# Changing an antibody against the protease Prp, trial by trial

The starting antibody Fv covered a patch of Prp where a helix lies beside the strands of a sheet, with nonpolar side chains in the middle and charged ones around the rim. The target is the ribosomal processing cysteine protease Prp from an unclassified Spirochaetota bacterium. Every structure here, and every gain, loss or tie, was computed rather than measured.

Target: MIDIRLEIRRECLYVRAQGHSLFDKKGQDLVCCAVSTLVDSWFLSSDKLGGGKCEASRKDGFFEAEVSRTEKNDLLFRSLAVSLIPFSEQYPSHIKLCMEEKNGS

Starting design: VH: EVQLVESGGGLVQPGGSLRLSCATSGFTFSDHYMSWVRQPPGKALEWLGFIRSKSYGYTTEYSASVKGRFSISRDNSQSILYLQMNTLRAEDSATYYCARSLDSFGTLAYWGQGTSVTVSS VL: DIVMTQSPSSLAVSAGEKVTMSCKSSQSSLLNLYVDLFLAWYQQKPGQSPKLLIYWESFRYSGVPDRFTGSGSGTDFTLTINGVQAEDLAVYYCKQSFGSVTFGGGTKLELK

The two are predicted to dock like this:
Amino acid sequence: MIDIRLEIRRECLYVRAQGHSLFDKKGQDLVCCAVSTLVDSWFLSSDKLGGGKCEASRKDGFFEAEVSRTEKNDLLFRSLAVSLIPFSEQYPSHIKLCMEEKNGS
Amino acid sequence: EVQLVESGGGLVQPGGSLRLSCATSGFTFSDHYMSWVRQPPGKALEWLGFIRSKSYGYTTEYSASVKGRFSISRDNSQSILYLQMNTLRAEDSATYYCARSLDSFGTLAYWGQGTSVTVSS
Amino acid sequence: DIVMTQSPSSLAVSAGEKVTMSCKSSQSSLLNLYVDLFLAWYQQKPGQSPKLLIYWESFRYSGVPDRFTGSGSGTDFTLTINGVQAEDLAVYYCKQSFGSVTFGGGTKLELK
Repeated sequence: MIDIRLEIRRECLYVRAQGHSLFDKKGQDLVCCAVSTLVDSWFLSSDKLGGGKCEASRKDGFFEAEVSRTEKNDLLFRSLAVSLIPFSEQYPSHIKLCMEEKNGS
Repeated sequence: EVQLVESGGGLVQPGGSLRLSCATSGFTFSDHYMSWVRQPPGKALEWLGFIRSKSYGYTTEYSASVKGRFSISRDNSQSILYLQMNTLRAEDSATYYCARSLDSFGTLAYWGQGTSVTVSS
Repeated sequence: DIVMTQSPSSLAVSAGEKVTMSCKSSQSSLLNLYVDLFLAWYQQKPGQSPKLLIYWESFRYSGVPDRFTGSGSGTDFTLTINGVQAEDLAVYYCKQSFGSVTFGGGTKLELK
């Protein structure tokens, strides 16, 4: 089970991804590999294209990131959500997707 | 099979209090956001609030219309959702539904049958 | 707070006709990129609980006939019933759940 949380905050856009096989280098689970690729691609795109500050941390089975609010970063964040939605529908036993607007949580 | 059954409705005087229950079965209760929604007779649906899942600390959010008067709680060991209603007014008369989200986008796929609350003197 | 405005408030059509009803969100322009992801449509038949029809703007819930379609862009959304049937007599509600959670006022569908 991969738990993905997307938050739209007043000052930043936030991602948390957490799971047993998340970012497993051996690639045992194709669904987990696809999710990891989408999240990594989103963060790299935000860093290279988004024009704002980006911060991330990574631990075993855990990824967390914040990116500044810019017009480009909001579009890239929406793109991440749109890409993850079909996976969460197709693989409900593998992916739990949560997306919320938060004011300063 | 997911089941939601509301109870505890009835007649209450203005200024009074009432607690509604929603008995749930067929899913892992603590893993899901739960909502309360009401509908006055012949009128539109009105969302009242939700309580988050275990992963998000069971925190609550409320509509402006009931914030400060209503509170949502959950008993995760018995799989029961509660709505505590205080300082009731005539405009609180409605059918009250509990609902479980399909997803994290507030998609209310599972609804109970509703319980009726009438606030009158 | 977000206001969801549905139109028309009621609508009478003949069986087999195409029906379109509208839902508009008052969400700000910066946040309108996300509104469609949180938009759902519900059907409520007389004396029944609401039932989910459409979520994420255009995805049909399991068991919903394909004559129901959701569409829209920005903050303007529509529900279309292509070939209305007698069992479609109901009130239809849109709901957005981005930030706050708000239902529209409903559109009542009647057959002539």

Binder residues carry H: or L: for the heavy or light chain, and target residues have no prefix. Numbering is sequential along each chain, rather than following an antibody scheme.

## Trial 1: L:Leu33Ser, L:Phe38Tyr and L:Phe98Met

The predicted verdict on L:Leu33Ser, L:Phe38Tyr and L:Phe98Met: far worse than the starting design. L:Leu33 had rested against Asp74 and Arg78 on the helix, L:Phe38 against Met99, and L:Phe98 against Ile8 and Glu101. The variant had no reliable placement, so its contacts are unknown, but the smaller serine and the added hydroxyl may have spoiled nonpolar packing.

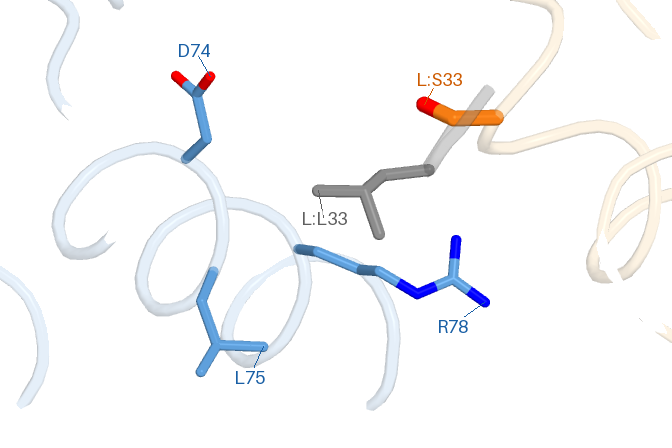
L:Leu33Ser near Asp74, Leu75 and Arg78, with the old side chain gray, the new one orange and target residues blue. The close-ups each come from a single predicted structure, whose polar contacts are dashed; the text goes by what most predictions agree on, which may be fewer bonds.

## Trial 2: L:Leu31Arg and L:Tyr34Trp

The L:Leu31Arg, L:Tyr34Trp variant seemed, by prediction, to bind far less strongly than the best design so far. In CDR-L1, L:Leu31 had only grazed the target, whereas L:Tyr34 had nestled among Ile8, Phe77, Arg78 and Met99 and hydrogen-bonded to Asp74. No dependable complex emerged; tryptophan may have been too bulky for that pocket.

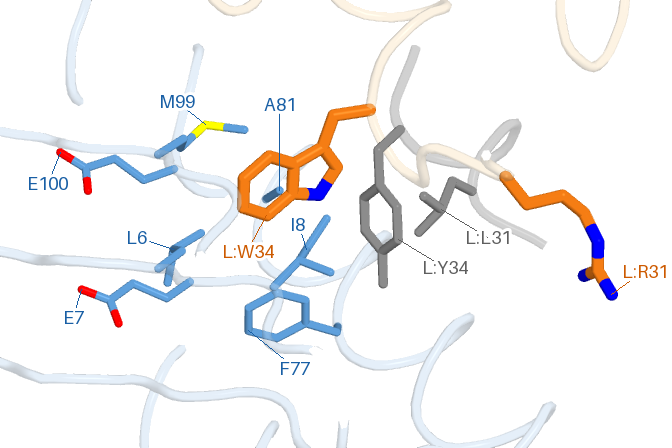
L:Tyr34Trp and L:Leu31Arg near Ile8, Phe77 and Met99.

## Trial 3: H:Phe105Tyr, L:Tyr55Pro and L:Phe98Tyr

Together, H:Phe105Tyr, L:Tyr55Pro and L:Phe98Tyr greatly weakened the predicted interaction, leaving the binding mode uncertain. H:Phe105, in CDR-H3, had lain against Ile85, Leu97 and Met99, greasy surroundings for a new hydroxyl. Proline also could not reproduce the hydrogen bond from the framework residue L:Tyr55 to Glu89.

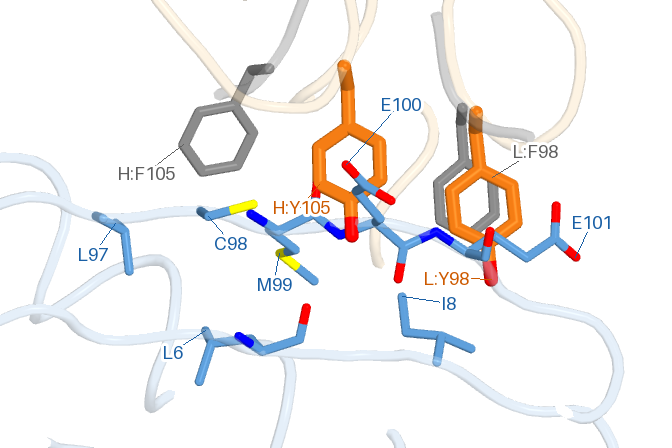
H:Phe105Tyr and L:Phe98Tyr, overlaid on the earlier pose, near Ile8, Leu97 and Met99.

## Trial 4: H:Arg52His and H:Ser104Leu

For H:Arg52His with H:Ser104Leu, the computed call was much worse. H:Arg52 had formed a salt bridge with Glu100, and H:Ser104 had hydrogen-bonded to the backbone of Leu97 and Met99. The variant could not be placed with confidence. Histidine is shorter than arginine and mostly neutral, and leucine lacks a hydroxyl, so both polar links were probably compromised.

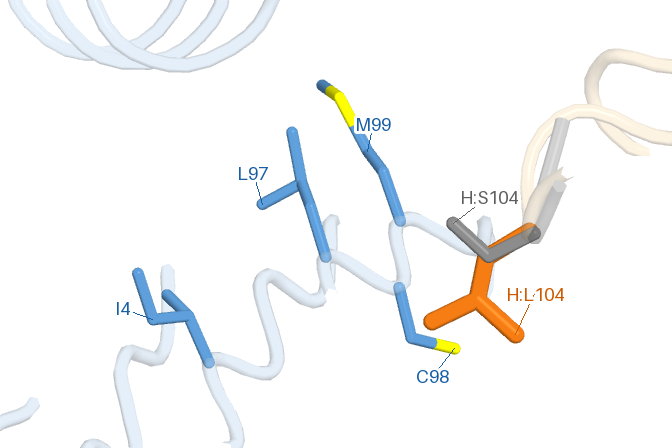
H:Ser104Leu, overlaid on the earlier pose, beside Leu97, Cys98 and Met99.

## Trial 5: H:Asp31Gln, H:Tyr56Asn and L:Leu37Tyr

With H:Asp31Gln, H:Tyr56Asn and L:Leu37Tyr, modelled binding appeared far weaker, and no trustworthy arrangement was found. H:Asp31 had made no lasting contact, so suspicion falls on the others. Asparagine offers less surface than the H:Tyr56 ring that had covered Arg5 and Cys98, and tyrosine may have crowded the place where L:Leu37 met Met99.

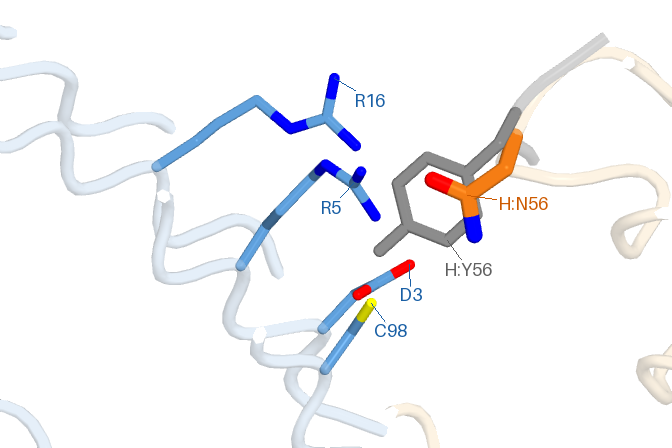
H:Tyr56Asn, overlaid on the earlier pose, near Arg5 and Cys98.

## Trial 6: H:Arg52Tyr, H:Ser104Ala and L:Leu37Val

What mattered about H:Arg52Tyr, H:Ser104Ala and L:Leu37Val was a large drop in predicted binding. The complex was too uncertain to inspect, but the changes removed the charge facing Glu100 and the hydroxyl facing the strand, and shortened the side chain facing Met99. Since alanine is small, bulk alone was unlikely to explain both this result and trial 4.

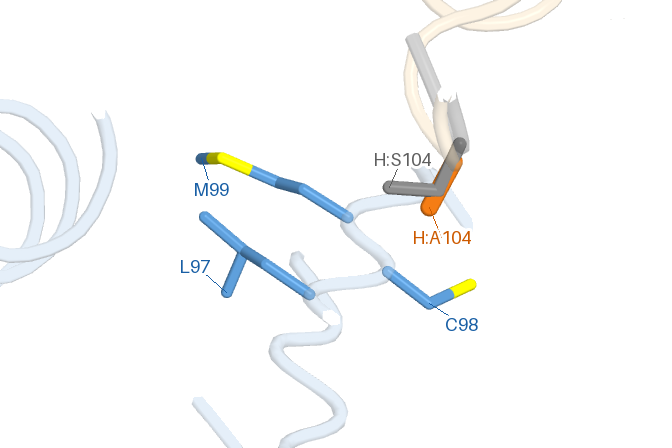
H:Ser104Ala, overlaid on the earlier pose, beside Leu97, Cys98 and Met99.

## Trial 7: H:Asp31Trp and H:Ser104Val

The prediction for H:Asp31Trp with H:Ser104Val: far worse, without a credible pose. Because H:Asp31 had not engaged the target, valine was the likelier cause. Each nonpolar replacement of H:Ser104 had now accompanied a loss, suggesting that the target's exposed backbone favored a hydrogen-bonding partner.

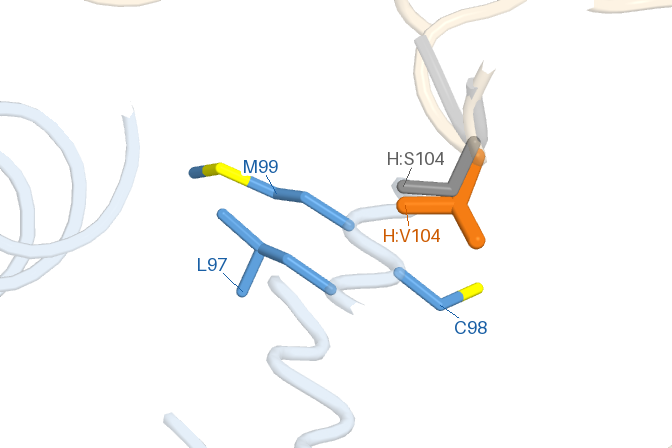
H:Ser104Val, overlaid on the earlier pose, beside Leu97, Cys98 and Met99.

## Trial 8: H:Tyr56Phe, L:Asp36Thr and L:Leu37Phe

The variant carrying H:Tyr56Phe, L:Asp36Thr and L:Leu37Phe looked set to bind much less strongly in the prediction, and its placement was unresolved. H:Tyr56Phe kept the ring, but neutral threonine could not replace the salt bridge from L:Asp36 to Arg78. The larger neighbor at L:37 may have added strain.

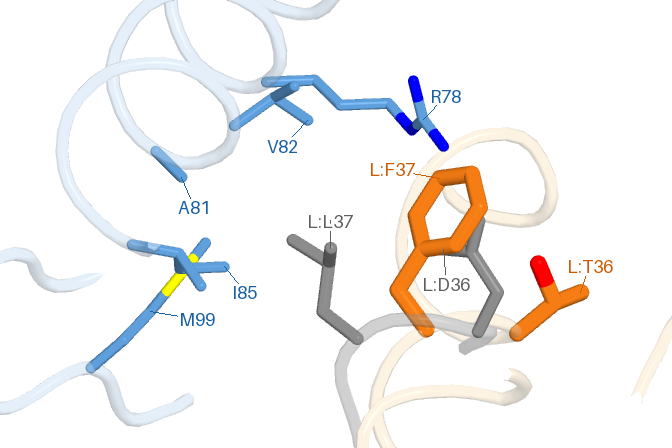
L:Leu37Phe and L:Asp36Thr, overlaid on the earlier pose, near Arg78, Val82 and Met99.

## Trial 9: H:Asp31Glu, L:Tyr34Arg and L:Trp56Tyr

The combination of H:Asp31Glu, L:Tyr34Arg and L:Trp56Tyr sharply weakened the computed interaction. No reliable structure showed why. Arginine would bring a positive charge into a largely nonpolar pocket beside Arg78, while tyrosine would cover less of Ile85 and Glu89 than L:Trp56 had.

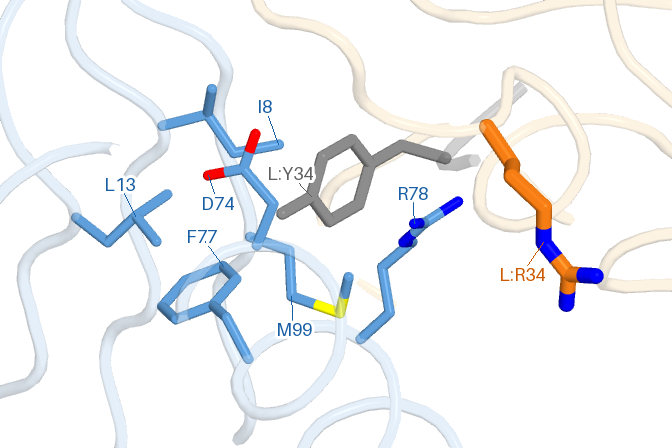
L:Tyr34Arg among Ile8, Asp74, Phe77, Arg78 and Met99.

## Trial 10: H:Ser55Ala, H:Phe105Arg and L:Gly99Pro

On H:Ser55Ala, H:Phe105Arg and L:Gly99Pro, the modelled verdict was far worse, with no settled binding mode. H:Ser55 had only brushed Lys96, and L:Gly99 had only brushed Glu101. Arginine probably suited the nonpolar site of H:Phe105 poorly, although proline could also have distorted CDR-L3.

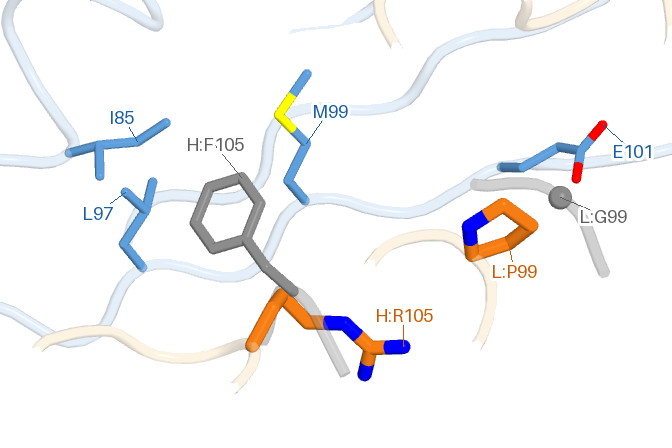
H:Phe105Arg and L:Gly99Pro near Ile85, Leu97, Met99 and Glu101.

## Trial 11: H:Ser55Thr and L:Leu31Asn

The H:Ser55Thr, L:Leu31Asn variant seemed, by prediction, to bind more strongly than the best design so far. Both positions had made only glancing contacts. Now H:Thr55 hydrogen-bonded to Lys96 and L:Asn31 to Arg69, while L:Leu30 settled against Thr70, Glu71 and Asp74. Small polar side chains plausibly suited these charged edges. Both changes were carried forward.

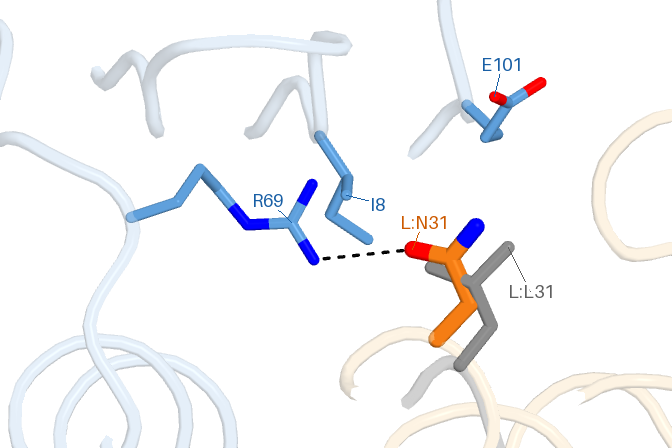
L:Leu31Asn near Ile8, Arg69 and Glu101.

## Trial 12: L:Phe38Tyr and L:Phe98His

The upshot of L:Phe38Tyr with L:Phe98His was a much weaker predicted interaction and no convincing complex. Both changes kept a ring but made it more polar, one beside Met99 and the other beside Ile8 and Glu101. As in trial 1, the two positions changed together, so neither could be blamed alone.

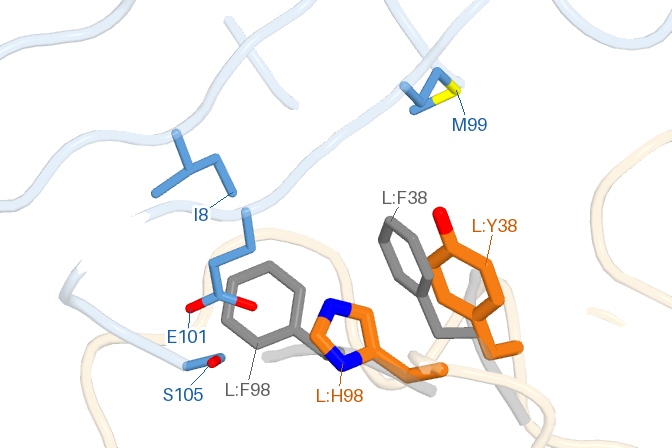
L:Phe98His and L:Phe38Tyr near Ile8, Met99 and Glu101.

## Trial 13: H:Gly57Asp, L:Asn31Leu and L:Tyr34Phe

For H:Gly57Asp, L:Asn31Leu and L:Tyr34Phe, the computed call was better. H:Asp57 formed a salt bridge with Lys96 where glycine had made no steady contact. The restored L:Leu31 traded the hydrogen bond to Arg69 for packing against Ile8, Arg9 and Glu101. L:Phe34 gave up tyrosine's hydrogen bonds to Asp74 but stayed in the pocket and reached Ala81, suggesting that the ring mattered more than the hydroxyl.

The binder also shifted on the target. H:Tyr33 and H:Arg52 let go of Glu100, H:Tyr56 left Cys98 for Lys96, and H:Thr55 hydrogen-bonded to the backbone of Pro92. All three changes were kept, though their separate contributions were unknown.

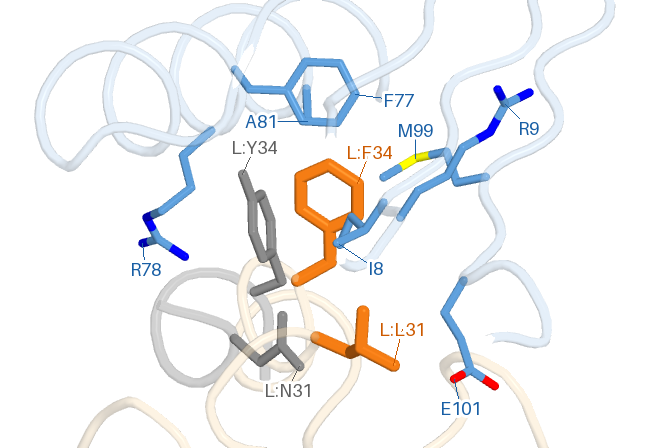
L:Tyr34Phe and L:Asn31Leu near Ile8, Arg9, Phe77, Ala81 and Met99.

## Trial 14: H:Asp31Asn, H:Tyr33Leu and H:Ser104Asn

With H:Asp31Asn, H:Tyr33Leu and H:Ser104Asn, modelled binding appeared stronger than for the best design so far. The two CDR-H1 positions made no lasting contact before or after. In the shifted pose, H:Ser104 had hydrogen-bonded to Glu89 through both backbone and side chain. Asparagine kept those bonds and also leaned against Glu89, as H:Phe105 now did. This closer fit may have helped, and all three changes were carried forward.

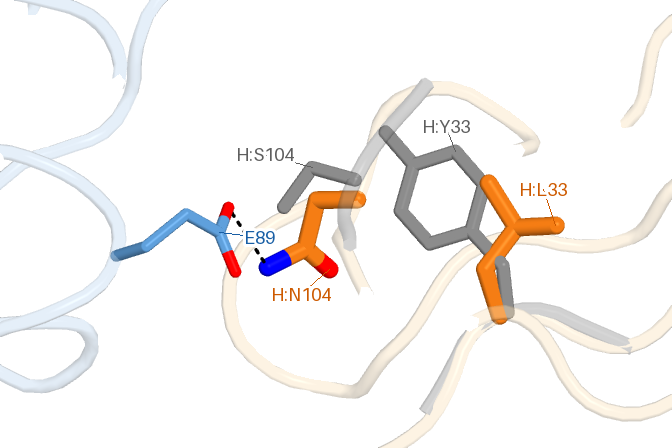
H:Ser104Asn and H:Tyr33Leu, shown with Glu89.

## Trial 15: L:Asp36Ile and L:Phe98Pro

Taken together, L:Asp36Ile and L:Phe98Pro greatly weakened the predicted interaction. Isoleucine only skimmed Arg78, where aspartate had formed a salt bridge. Proline lost the ring's contacts with Ile8, Met99, Glu100 and Glu101, and L:Leu31 and L:Trp56 also gave up some packing. A new contact between H:Phe105 and Met99 apparently did not compensate.

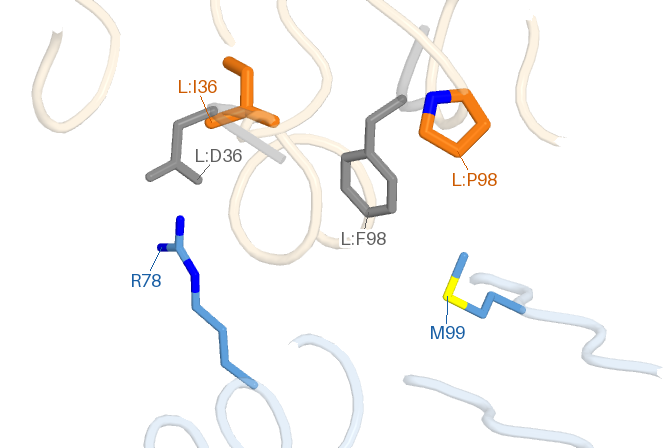
L:Phe98Pro and L:Asp36Ile near Arg78 and Met99, with the old binder overlaid on the new pose.

## Trial 16: H:Tyr56Ala and L:Leu37Phe

The predicted verdict on H:Tyr56Ala with L:Leu37Phe: far worse. H:Tyr56 had lain along Lys96 and Leu97 and hydrogen-bonded to the Leu97 backbone, but alanine merely grazed Lys96. L:Phe37 added Arg78 and Ala81 to leucine's contacts with Val82 and Ile85, and L:Gln27 gained a hydrogen bond to Glu101. However, H:Asn104 lost its bonds to Glu89, and H:Asp103 came close to that like charge. Extra packing in one place seemingly did not offset the disruption elsewhere.

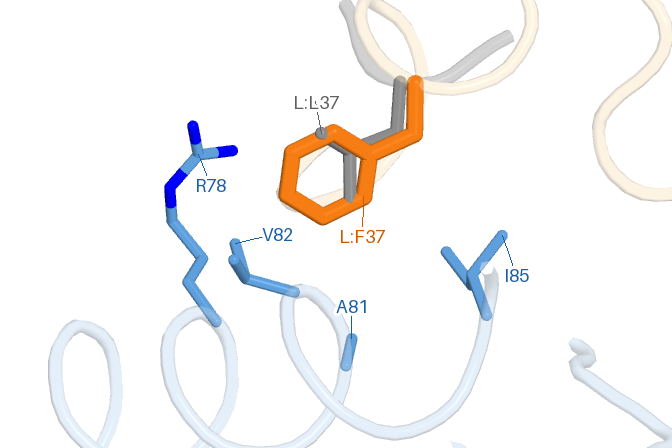
L:Leu37Phe beside Arg78, Ala81, Val82 and Ile85.

## Trial 17: L:Leu30Ile and L:Phe34Pro

The L:Leu30Ile, L:Phe34Pro variant looked a far weaker binder in the prediction, and could not be reliably positioned. L:Leu30 had bonded to Arg69 through its backbone, which isoleucine could in principle still do. Proline was the likelier problem, since it could hardly fill the pocket that L:Phe34 had occupied and might bend the loop.

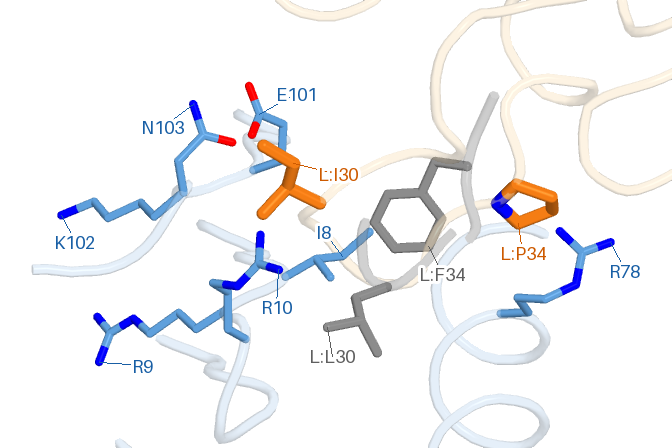
L:Phe34Pro and L:Leu30Ile, overlaid on the earlier pose, near Ile8, Arg9 and Arg78.

## Trial 18: H:Thr55Ser, H:Asp57Gly and H:Asn104Ser

The thing to know about H:Thr55Ser, H:Asp57Gly and H:Asn104Ser is that they left the predicted interaction about the same. These reversions removed threonine's packing against Met1 and Lys96, the salt bridge to Lys96, and some packing by H:104 and H:Phe105 on the helix. The serines kept the hydrogen bonds to Pro92 and Glu89. The lost contacts thus seemed dispensable in this pose, a caution against crediting them for the earlier gains. The reversions were not kept.

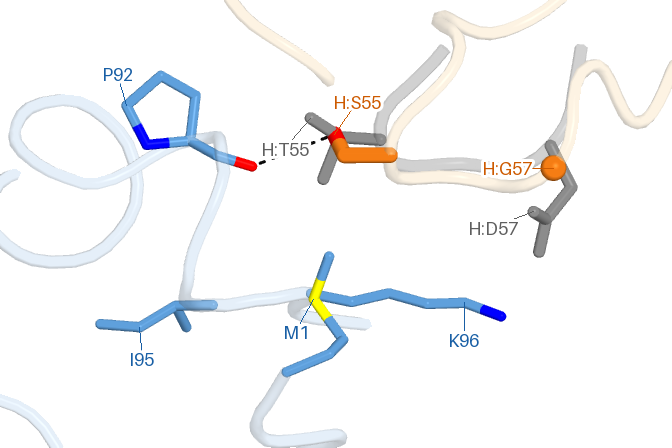
H:Thr55Ser and H:Asp57Gly near Met1, Pro92 and Lys96.

## The best design overall

The design from trial 14 finished best, with a confidently modelled interface and far better predicted binding than the start. It carried H:Asp31Asn, H:Tyr33Leu, H:Ser55Thr, H:Gly57Asp, H:Ser104Asn and L:Tyr34Phe.

Final design: VH: EVQLVESGGGLVQPGGSLRLSCATSGFTFSNHLMSWVRQPPGKALEWLGFIRSKTYDYTTEYSASVKGRFSISRDNSQSILYLQMNTLRAEDSATYYCARSLDNFGTLAYWGQGTSVTVSS VL: DIVMTQSPSSLAVSAGEKVTMSCKSSQSSLLNLFVDLFLAWYQQKPGQSPKLLIYWESFRYSGVPDRFTGSGSGTDFTLTINGVQAEDLAVYYCKQSFGSVTFGGGTKLELK

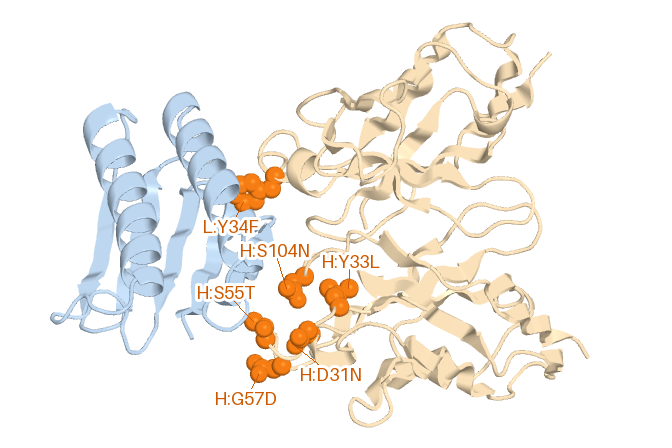
The whole final complex, with the target pale blue, the binder pale orange and side chains that differ from the start as orange spheres.

## What this target wants from a binder

The predictions favor nonpolar coverage of the surface between helix and sheet. This meant phenylalanine at L:34, in the pocket of Leu6, Ile8, Phe77, Ala81 and Met99, supported by phenylalanines at L:38, L:98 and H:105. Leucines at L:33 and L:37 and tryptophan at L:56 covered the helix.

Around the rim, they favor aspartate at L:36 opposite Arg78, tyrosine at H:56 along Lys96 and Leu97, and small hydrogen-bonding side chains at H:55 and H:104, facing the Pro92 backbone and Glu89. The salt bridges to Lys96 and Glu100 looked optional in the final pose.

Since changes always came in groups, the cautions are inferences. The predictions argue against arginine, tryptophan or proline at L:34, more polar replacements for the interface phenylalanines, nonpolar side chains at H:104, and losing the charge at L:36 or the ring at H:56.